# Shaping a nanobody against an Alistipes cupin domain protein

The target, a cupin domain protein from Alistipes: MSRNPLRELRGDPGGESGGVVSADSREARTGSTTIVDTSESWDGTALPSYPAGTPRITILRITIAPGERLAMHRHPVINAGVVLQGELTVVAENGLSKTFSAGSGIVELVNTFHYGENQGTVPVDLVMFYAGGADLPLSVKR

The starting nanobody: QVQLQESGGGLVQAGGSLRLSCAASGSISSSDMMGWYRQAPGKQREFVAISRSGYPQYAGSVKGRFTISRDNAKNTVYLQMNSLEPEDTAVYYCNVLKRDDDYWGQGTQVTVSA

The two are predicted to dock like this:
């Protein structure tokens, strides 16, 4: 609510001169930048529909220590997030992988087994949003 | 508890079709997830298709060739597999996710000859 979708203003009634909206908006005027906008998970697979029934939103802050690999798992719900620090490598069950840097958005695999891992030397820190339902877990371990 | 019984696997020539069935015993609702995973020799189990409340999701490699369907009255999920390729050769496993309870069948072999 505190940000307006806008791309600069200088008090000129018809002009659009002046500031620039960027990913680091502390130095720019009010605006927005798209981090991700897709109907596919990062591997190009079409996302499923949102769950029927009462929605349940969960947001997790996740930290992965350097050199650590999380267990292989799958998500029955759509989940997406932003890497805040470090580089997250996600490896799907078929061997396909992708690395996400700080500032990058991730739309995670749904129903497909995968794991996340920190191959770097700094902690990975990310925020993940889960679009779930009342009777759905966030993840199912293999 | 839920028990799963797959059927319909077998040997088929490339370009052919098979229909897999998986009947679930026990209490299954239409909002529970039912679907199929497969495991080829030397590979990890991979997602094929899943259905919840009439909305299917398919792996990219099978989209357009495979169709999942479900008969909730019979607690049965089907996988119609058309235009089969040798790369589809695998053991196909039925899966049911009911809340946190993850159920798997014993698997049915599908072999696609060139």
């Amino acid at each position: 609510m505190s940000r307006n979708p806008l791309r600069e203003l200088r008090g000129d009634p018809g002009g659009e001169s002046g500031g620039v909206v960027s990913a680091d908006s502390r130095e720019a005027r009010t605006g927005s930048t798209t981090i991700v906008d897709t109907s596919e998970s990062w591997d190009g697979t079409a996302l499923p529909s949102y769950p029927a029934g009462t929605p349940r939103i969960t947001i997790l802050r996740i930290t992965i220590a350097p050199g650590e690999r999380l267990a292989m798992h799958r998500h029955p719900v759509i989940n997406a997030g932003v890497v805040l620090q470090g580089e997250l490598t996600v490896v799907a069950e078929n061997g396909l992988s992708k690395t996400f840097s700080a500032g990058s958005g991730i739309v995670e695999l749904v129903n497909t087994f995968h794991y996340g891992e920190n191959q770097g030397t700094v902690p990975v820190d990310l925020v993940m949003f889960y679009a779930g339902g009342a009777d759905l877990p966030l993840s199912v371990k293999r | 508890q839920v028990q799963l019984q797959e059927s319909g696997g077998g040997l088929v020539q490339a370009g052919g079709s098979l229909r897999l069935s998986c009947a679930a015993s026990g209490s299954i609702s239409s909002s529970d997830m039912m679907g199929w995973y497969r495991q080829a020799p030397g590979k990890q189990r991979e997602f094929v298709a899943i259905s919840r409340s009439g909305y299917p999701q398919y792996a990219g490699s099978v989209k357009g060739r495979f169709t999942i369907s479900r008969d909730n009255a019979k607690n049965t999920v089907y996988l119609q597999m058309n235009s089969l390729e040798p790369e589809d050769t695998a053991v196909y496993y039925c899966n049911v996710l009911k809340r946190d309870d993850d159920y798997w069948g014993q698997g049915t072999q599908v072999t696609v000859s060139a």

The site consists mostly of target loops, including Thr45 to Ala52, Arg74, Pro76, Glu93, Val110 to Phe113 and Asp135 to Pro137. Numbering is sequential along each chain and follows no antibody scheme. All structures and binding changes are computed predictions, not laboratory measurements.

## Variant 1

Problem: In the starting binder, CDR2 Arg52 rests against target Leu136, and CDR3 Arg99 grazes target Asp135 and Pro137. Does Arg52→Asn/Arg99→Tyr help or hurt?

Solution: It is predicted to hurt. The variant cannot be placed reliably, so contacts offer no explanation, and neither mutation can be blamed alone. The starting design remains the running best.

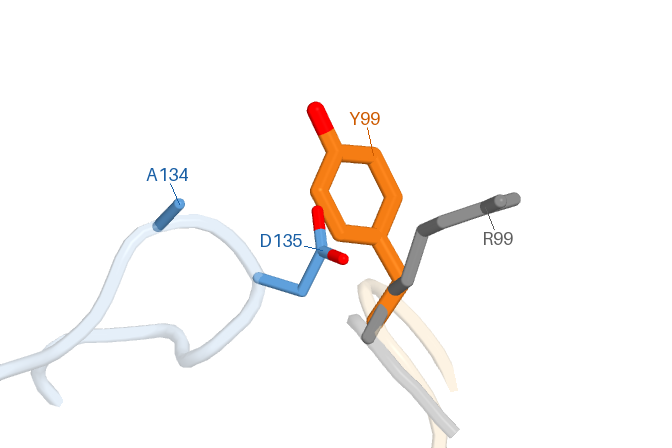
Arg99→Tyr, overlaid on the earlier pose near target Ala134 and Asp135, with the old side chain gray, the new one orange and target residues blue. Throughout, dashed lines are the polar contacts of just the one model drawn; a bond that most other predictions lack is treated as absent in the text.

## Variant 2

Problem: Binder Arg52 touches target Leu136, while Pro56, also in CDR2, has no steady partner. Does Arg52→Tyr/Pro56→Ile reduce affinity for the target?

Solution: No, predicted affinity increases greatly. Tyr52 lies against target Pro51 and Leu136, Ile56 makes no lasting contact, and binder Tyr55 gains target Pro48. An aromatic ring may suit this nonpolar patch, and replacing proline may relax the loop. The two effects are not separated, and both mutations carry forward.

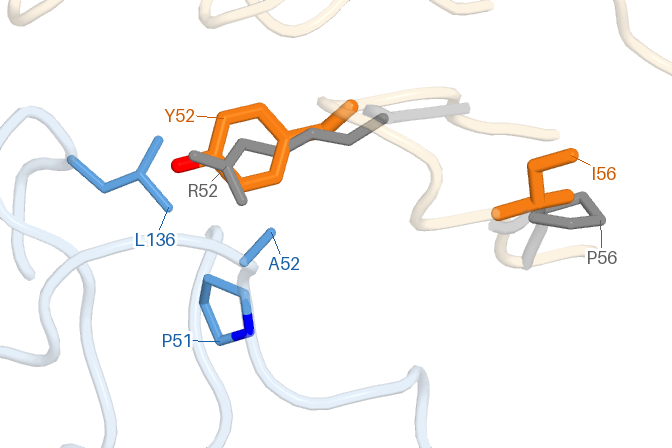
Arg52→Tyr/Pro56→Ile with target Pro51, Ala52 and Leu136.

## Variant 3

Problem: Binder Ser53 in CDR2 only brushes target Ala52. Does Ser53→Tyr make this binder stickier?

Solution: No, it is modelled as about equally sticky. Tyr53 leans on target Ala52 and hydrogen-bonds to its backbone, perhaps only replacing interactions with water. The mutation is not kept.

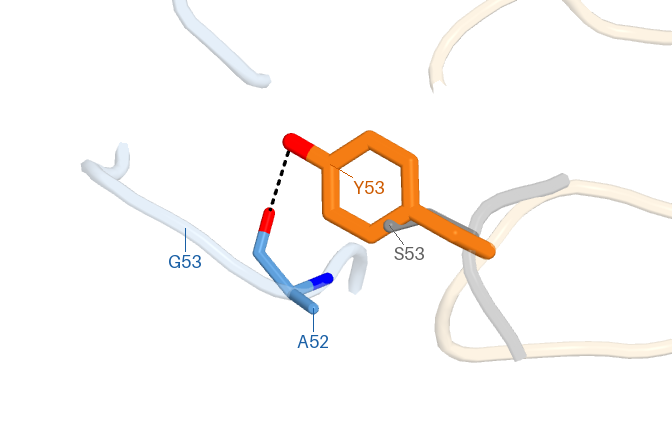
Ser53→Tyr with target Ala52 and Gly53.

## Variant 4

Problem: Binder Tyr55 in CDR2 contacts target Pro48 and Ser49 and hydrogen-bonds to Asn111. Assume Tyr55→Ser is introduced. Is binding predicted to drop?

Solution: No, it is predicted to rise. Ser55 touches target Ser49 and hydrogen-bonds to its backbone. Binder Gln57 gains a bond to the target's Ala46 backbone and contact with Val110, while binder Tyr37 settles against target Arg74. A small polar side chain may let the loop seat more closely. This becomes the running best.

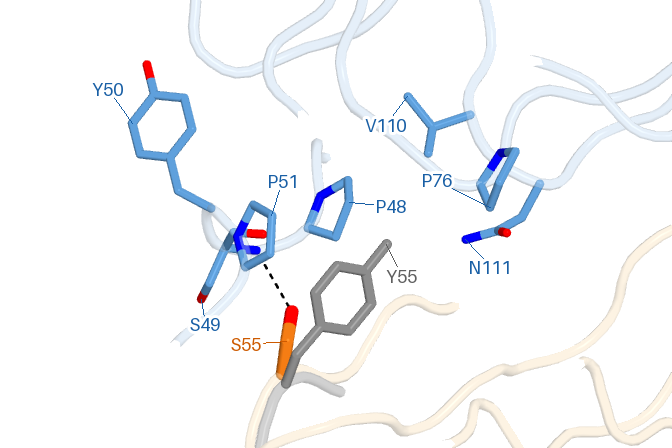
Tyr55→Ser with target Pro48, Ser49, Val110 and Asn111.

## Variant 5

Problem: Binder Gln57 in CDR2 hydrogen-bonds to target Asn111 and the backbones of Ala46 and Val110, and lies against Pro48 and Val110. What happens to binding in the Gln57→Glu variant?

Solution: Predicted binding falls sharply, and no dependable complex emerges. Glutamate has a similar shape but cannot donate hydrogen bonds, and it probably brings a negative charge close to backbone oxygens. Gln57 stays.

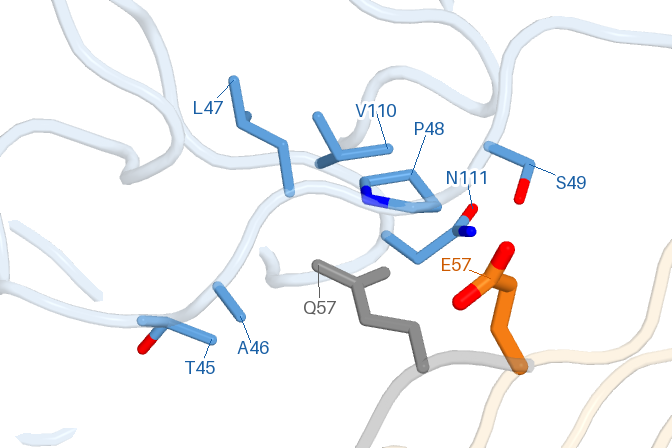
Gln57→Glu with target Ala46, Pro48, Val110 and Asn111.

## Variant 6

Problem: The same Gln57 combines hydrogen bonding with close contact to nonpolar target Pro48 and Val110. How would you describe the impact of Gln57→Ile on binding?

Solution: Strongly negative, by prediction, with the binder's position left uncertain. Isoleucine offers only nonpolar surface. Together with the glutamate result, this suggests that the site needs the neutral amide's hydrogen bonds. The running best stands.

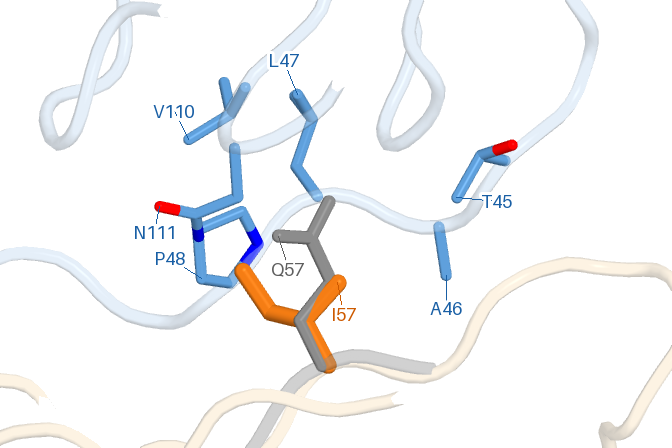
Gln57→Ile, overlaid on the earlier pose, with target Ala46, Pro48, Val110 and Asn111.

## Variant 7

Problem: Binder Leu97 in CDR3 nestles among target Pro76, Pro137 and Val140. Does Leu97→Ile help or hurt?

Solution: It is predicted to hurt badly, leaving no trustworthy arrangement to inspect. Isoleucine is just as large and similarly hydrophobic but branches nearer the backbone, so this patch probably selects for shape. Leu97 stays.

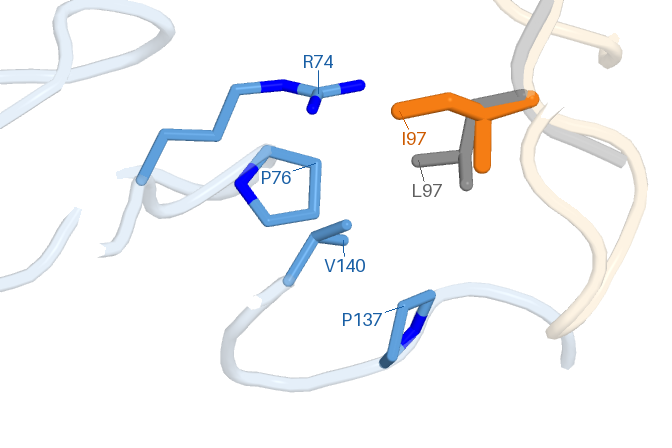
Leu97→Ile, overlaid on the earlier pose, with target Pro76, Pro137 and Val140.

## Variant 8

Problem: Binder Ser55 touches target Ser49 and hydrogen-bonds to its backbone. Does Ser55→Gly reduce affinity?

Solution: Yes, predicted affinity decreases greatly. Gly55 only skims target Ser49, which now bonds to binder Tyr52 and Gly54. Binder Tyr52 loses target Pro51, and binder Phe47 loses target Thr112. Without serine's side chain, a more flexible loop may settle less favorably. Ser55 is retained.

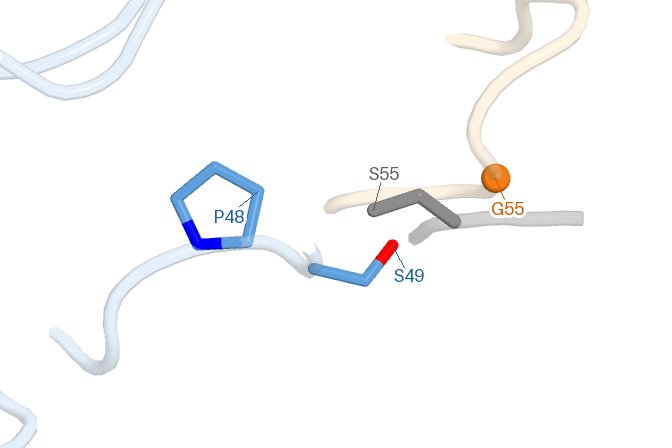
Ser55→Gly with target Pro48 and Ser49.

## Variant 9

Problem: Binder Asp102 in CDR3 forms a salt bridge with target Arg74 and touches Val140. Does Asp102→Gly make this binder stickier?

Solution: No, it is modelled as far less sticky and cannot be placed with confidence. Glycine removes the carboxylate, which probably deprives target Arg74 of an important countercharge. Asp102 stays.

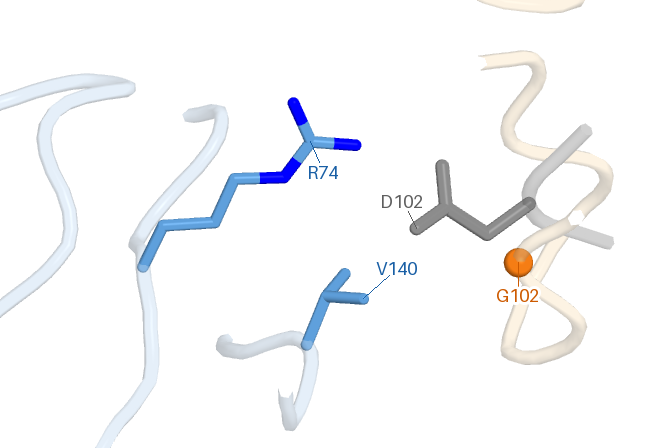
Asp102→Gly with target Arg74 and Val140.

## Variant 10

Problem: Binder Tyr52 lies against target Pro51 and Leu136. Assume Tyr52→Phe is introduced. Is binding predicted to drop?

Solution: Yes, it is predicted to drop steeply. Phe52 lacks only the hydroxyl and touches the same two residues, so the contacts do not explain the loss. Tyr52 is retained.

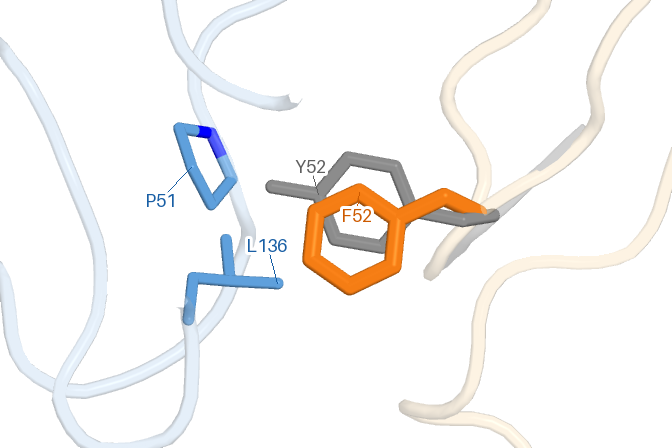
Tyr52→Phe with target Pro51 and Leu136.

## Variant 11

Problem: Binder Asn95 in CDR3 hydrogen-bonds to target Arg74. What happens to binding in the Asn95→Trp variant?

Solution: It is expected to go far down, and no convincing complex forms. Tryptophan lacks asparagine's side-chain oxygen, and its bulk may crowd the spot where binder Tyr37 and Asp102 also hold the arginine. The mutation is discarded.

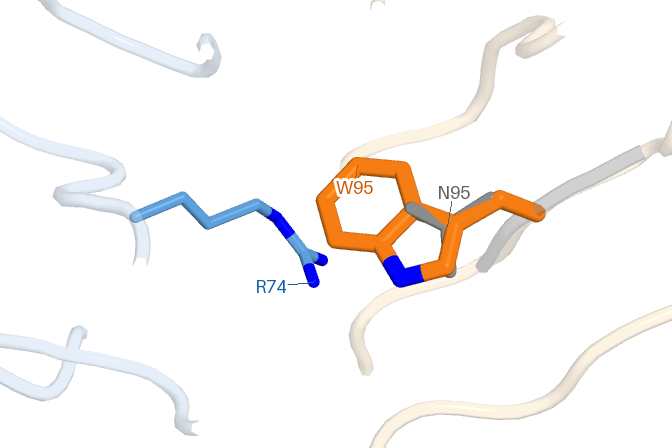
Asn95→Trp, overlaid on the earlier pose, with target Arg74.

## Variant 12

Problem: Binder Leu97 contacts target Pro76, Pro137 and Val140. How would you describe the impact of Leu97→Thr?

Solution: The predicted impact is strongly negative, with no reliable binding geometry. Threonine branches early, like isoleucine, and is also shorter and more polar, so it probably covers this hydrophobic patch poorly. Leu97 stays.

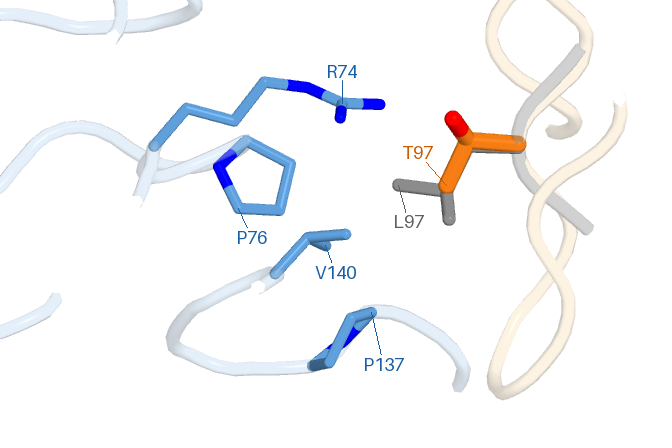
Leu97→Thr, overlaid on the earlier pose, with target Pro76, Pro137 and Val140.

## Variant 13

Problem: Binder Ser55 hydrogen-bonds to the backbone of target Ser49, and binder Asn95 bonds to target Arg74. Does Ser55→Asp/Asn95→Gly help or hurt?

Solution: It is predicted to hurt greatly, and the binder's placement becomes doubtful. Aspartate may put an unwelcome charge beside the target backbone, while glycine has no side chain to offer Arg74. Either or both could be responsible, and neither is kept.

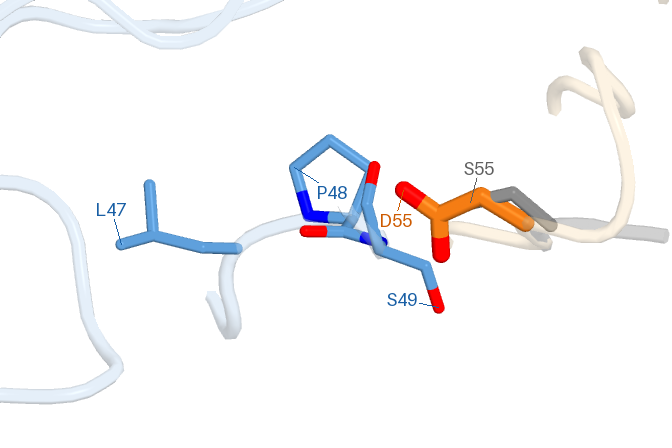
Ser55→Asp, overlaid on the earlier pose, with target Leu47, Pro48 and Ser49.

## Variant 14

Problem: Binder Tyr52 contacts target Pro51 and Leu136, while CDR3 Asp100 grazes target Pro137. Does Tyr52→Asn/Asp100→Arg reduce affinity?

Solution: No, predicted affinity holds about steady. Asn52 has no lasting target contact, while Arg100 rests against target Pro137. That gain may offset the lost ring, but neither mutation is tested alone. The running best is unchanged.

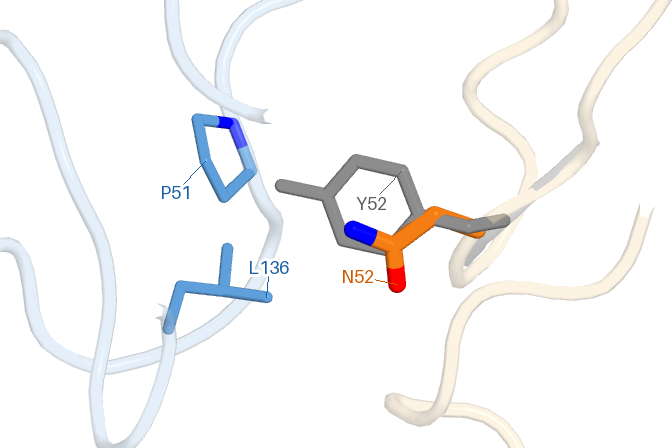
Tyr52→Asn with target Pro51 and Leu136.

## Variant 15

Problem: In CDR2, Ile50 sits against target Asn111, and binder Ser55 touches and bonds to target Ser49. Does Ile50→Asn/Ser55→Arg make this binder stickier?

Solution: No, it is modelled as much less sticky. Asn50 scarcely reaches target Asn111, and Arg55 now bonds to the target's Tyr50 backbone and touches Ala52. Framework Glu46 and Phe47 lose their hold on target Glu93, and Phe47 also loses Thr112. This suggests a wider shift of the binder, which either mutation could cause. Both are dropped.

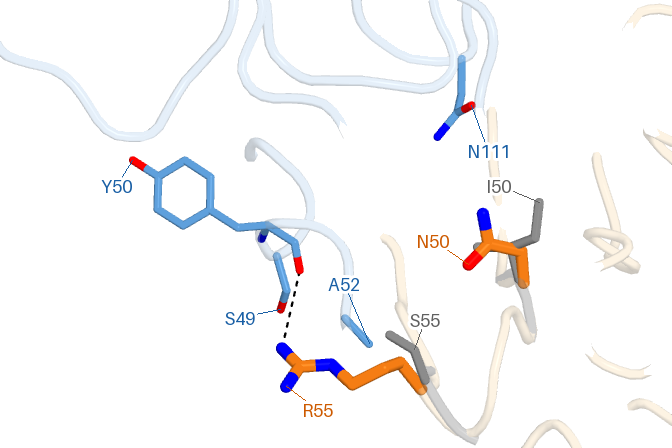
Ile50→Asn/Ser55→Arg, with the old binder overlaid on the new pose, near target Ser49, Tyr50, Ala52 and Asn111.

## Variant 16

Problem: The ring of binder Tyr52 meets target Pro51 and Leu136. Assume Tyr52→Lys is introduced. Is binding predicted to drop?

Solution: Yes, the predicted drop is large. Lys52 keeps target Leu136 and forms a salt bridge with Asp135, but gives up Pro51. Binder Met33, Ser55 and Arg99 lose close contact with target Leu136, Ser49 and Asp135, respectively. The new charge pair apparently cannot repay these losses. Tyr52 stays.

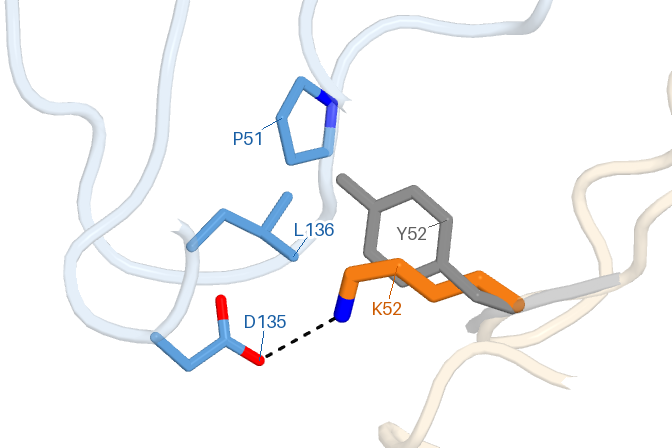
Tyr52→Lys with target Pro51, Asp135 and Leu136.

## Variant 17

Problem: Binder Met33 in CDR1 lies against target Pro76 and Leu136. What happens to binding in the Met33→Ser variant?

Solution: Predicted binding goes up. Ser33 only brushes target Leu136, and binder Ser55 and Arg99 fit less closely against target Ser49 and Asp135. However, binder Tyr52 gains a hydrogen bond to the target's Gly133 backbone, while binder Ser53 meets target Pro51 and bonds backbone to backbone with Ala52. Removing bulk may give CDR2 room to settle. This becomes the running best.

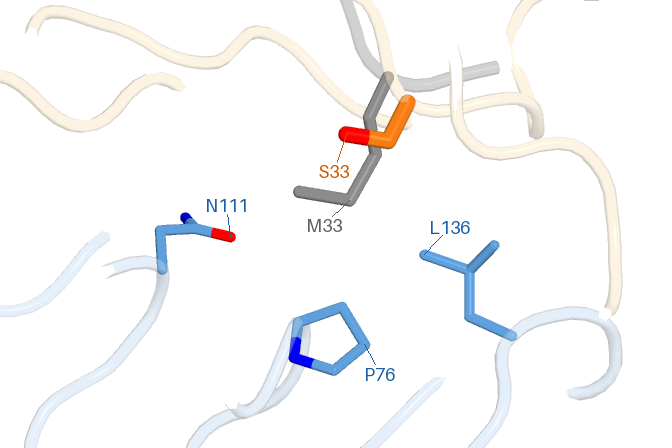
Met33→Ser with target Pro76, Asn111 and Leu136.

## Variant 18

Problem: Binder Leu97 now contacts target Pro76, Leu136, Pro137 and Val140, and binder Arg99 forms a salt bridge with target Asp135. How would you describe the impact of Leu97→Val/Arg99→Leu?

Solution: Strongly negative, by prediction, with no credible complex to examine. Valine branches early, like the other replacements at 97, and Leu99 cannot form a salt bridge. Both changes may contribute, and neither is kept.

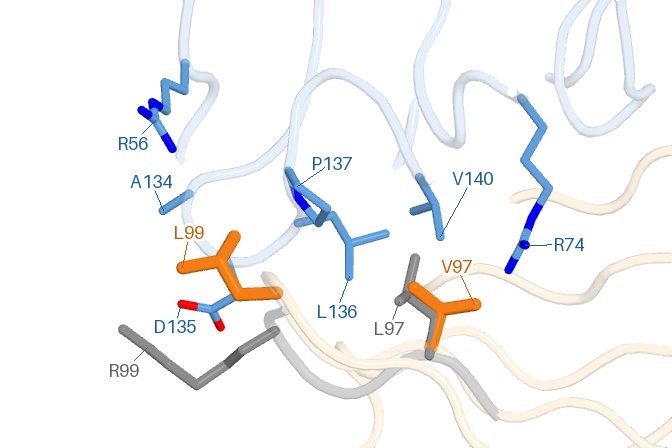
Leu97→Val/Arg99→Leu, overlaid on the earlier pose, with target Asp135, Leu136, Pro137 and Val140.

## The best design and what the target wants

Variant 17 is the overall best and is predicted to bind far better than the start, with a confidently modelled interface. It carries Met33→Ser/Arg52→Tyr/Tyr55→Ser/Pro56→Ile.

Its sequence: QVQLQESGGGLVQAGGSLRLSCAASGSISSSDSMGWYRQAPGKQREFVAISYSGSIQYAGSVKGRFTISRDNAKNTVYLQMNSLEPEDTAVYYCNVLKRDDDYWGQGTQVTVSA

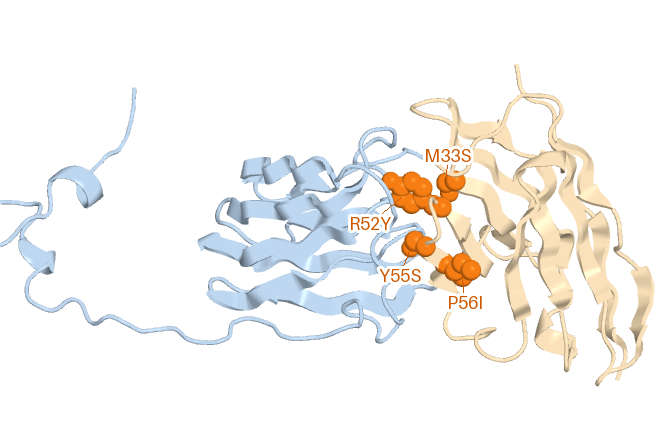
The final complex, with the target pale blue, the binder pale orange and side chains that differ from the start as orange spheres.

The predictions favor keeping three binder anchors: the amide of Gln57 between target Ala46, Val110 and Asn111; Leu97 on the hydrophobic patch around target Pro137; and compact, polar Asn95 with acidic Asp102 at target Arg74. Framework Tyr37, Phe47 and Trp104 cover target Asn111 to Phe113, though no variant tests them.

Around these anchors, the predictions favor small serines at binder positions 33 and 55. At 52 they prefer tyrosine, whose ring meets target Pro51 and Leu136 and whose hydroxyl may supply the bond to Gly133, although asparagine is tolerated alongside Arg100.

They disfavor glutamate or isoleucine at 57, early branching at 97, tryptophan at 95, glycine at 55 or 102, and phenylalanine or lysine in place of Tyr52. Even conservative swaps can carry a large predicted cost at this site, and a new contact is worth weighing against what its neighbors lose.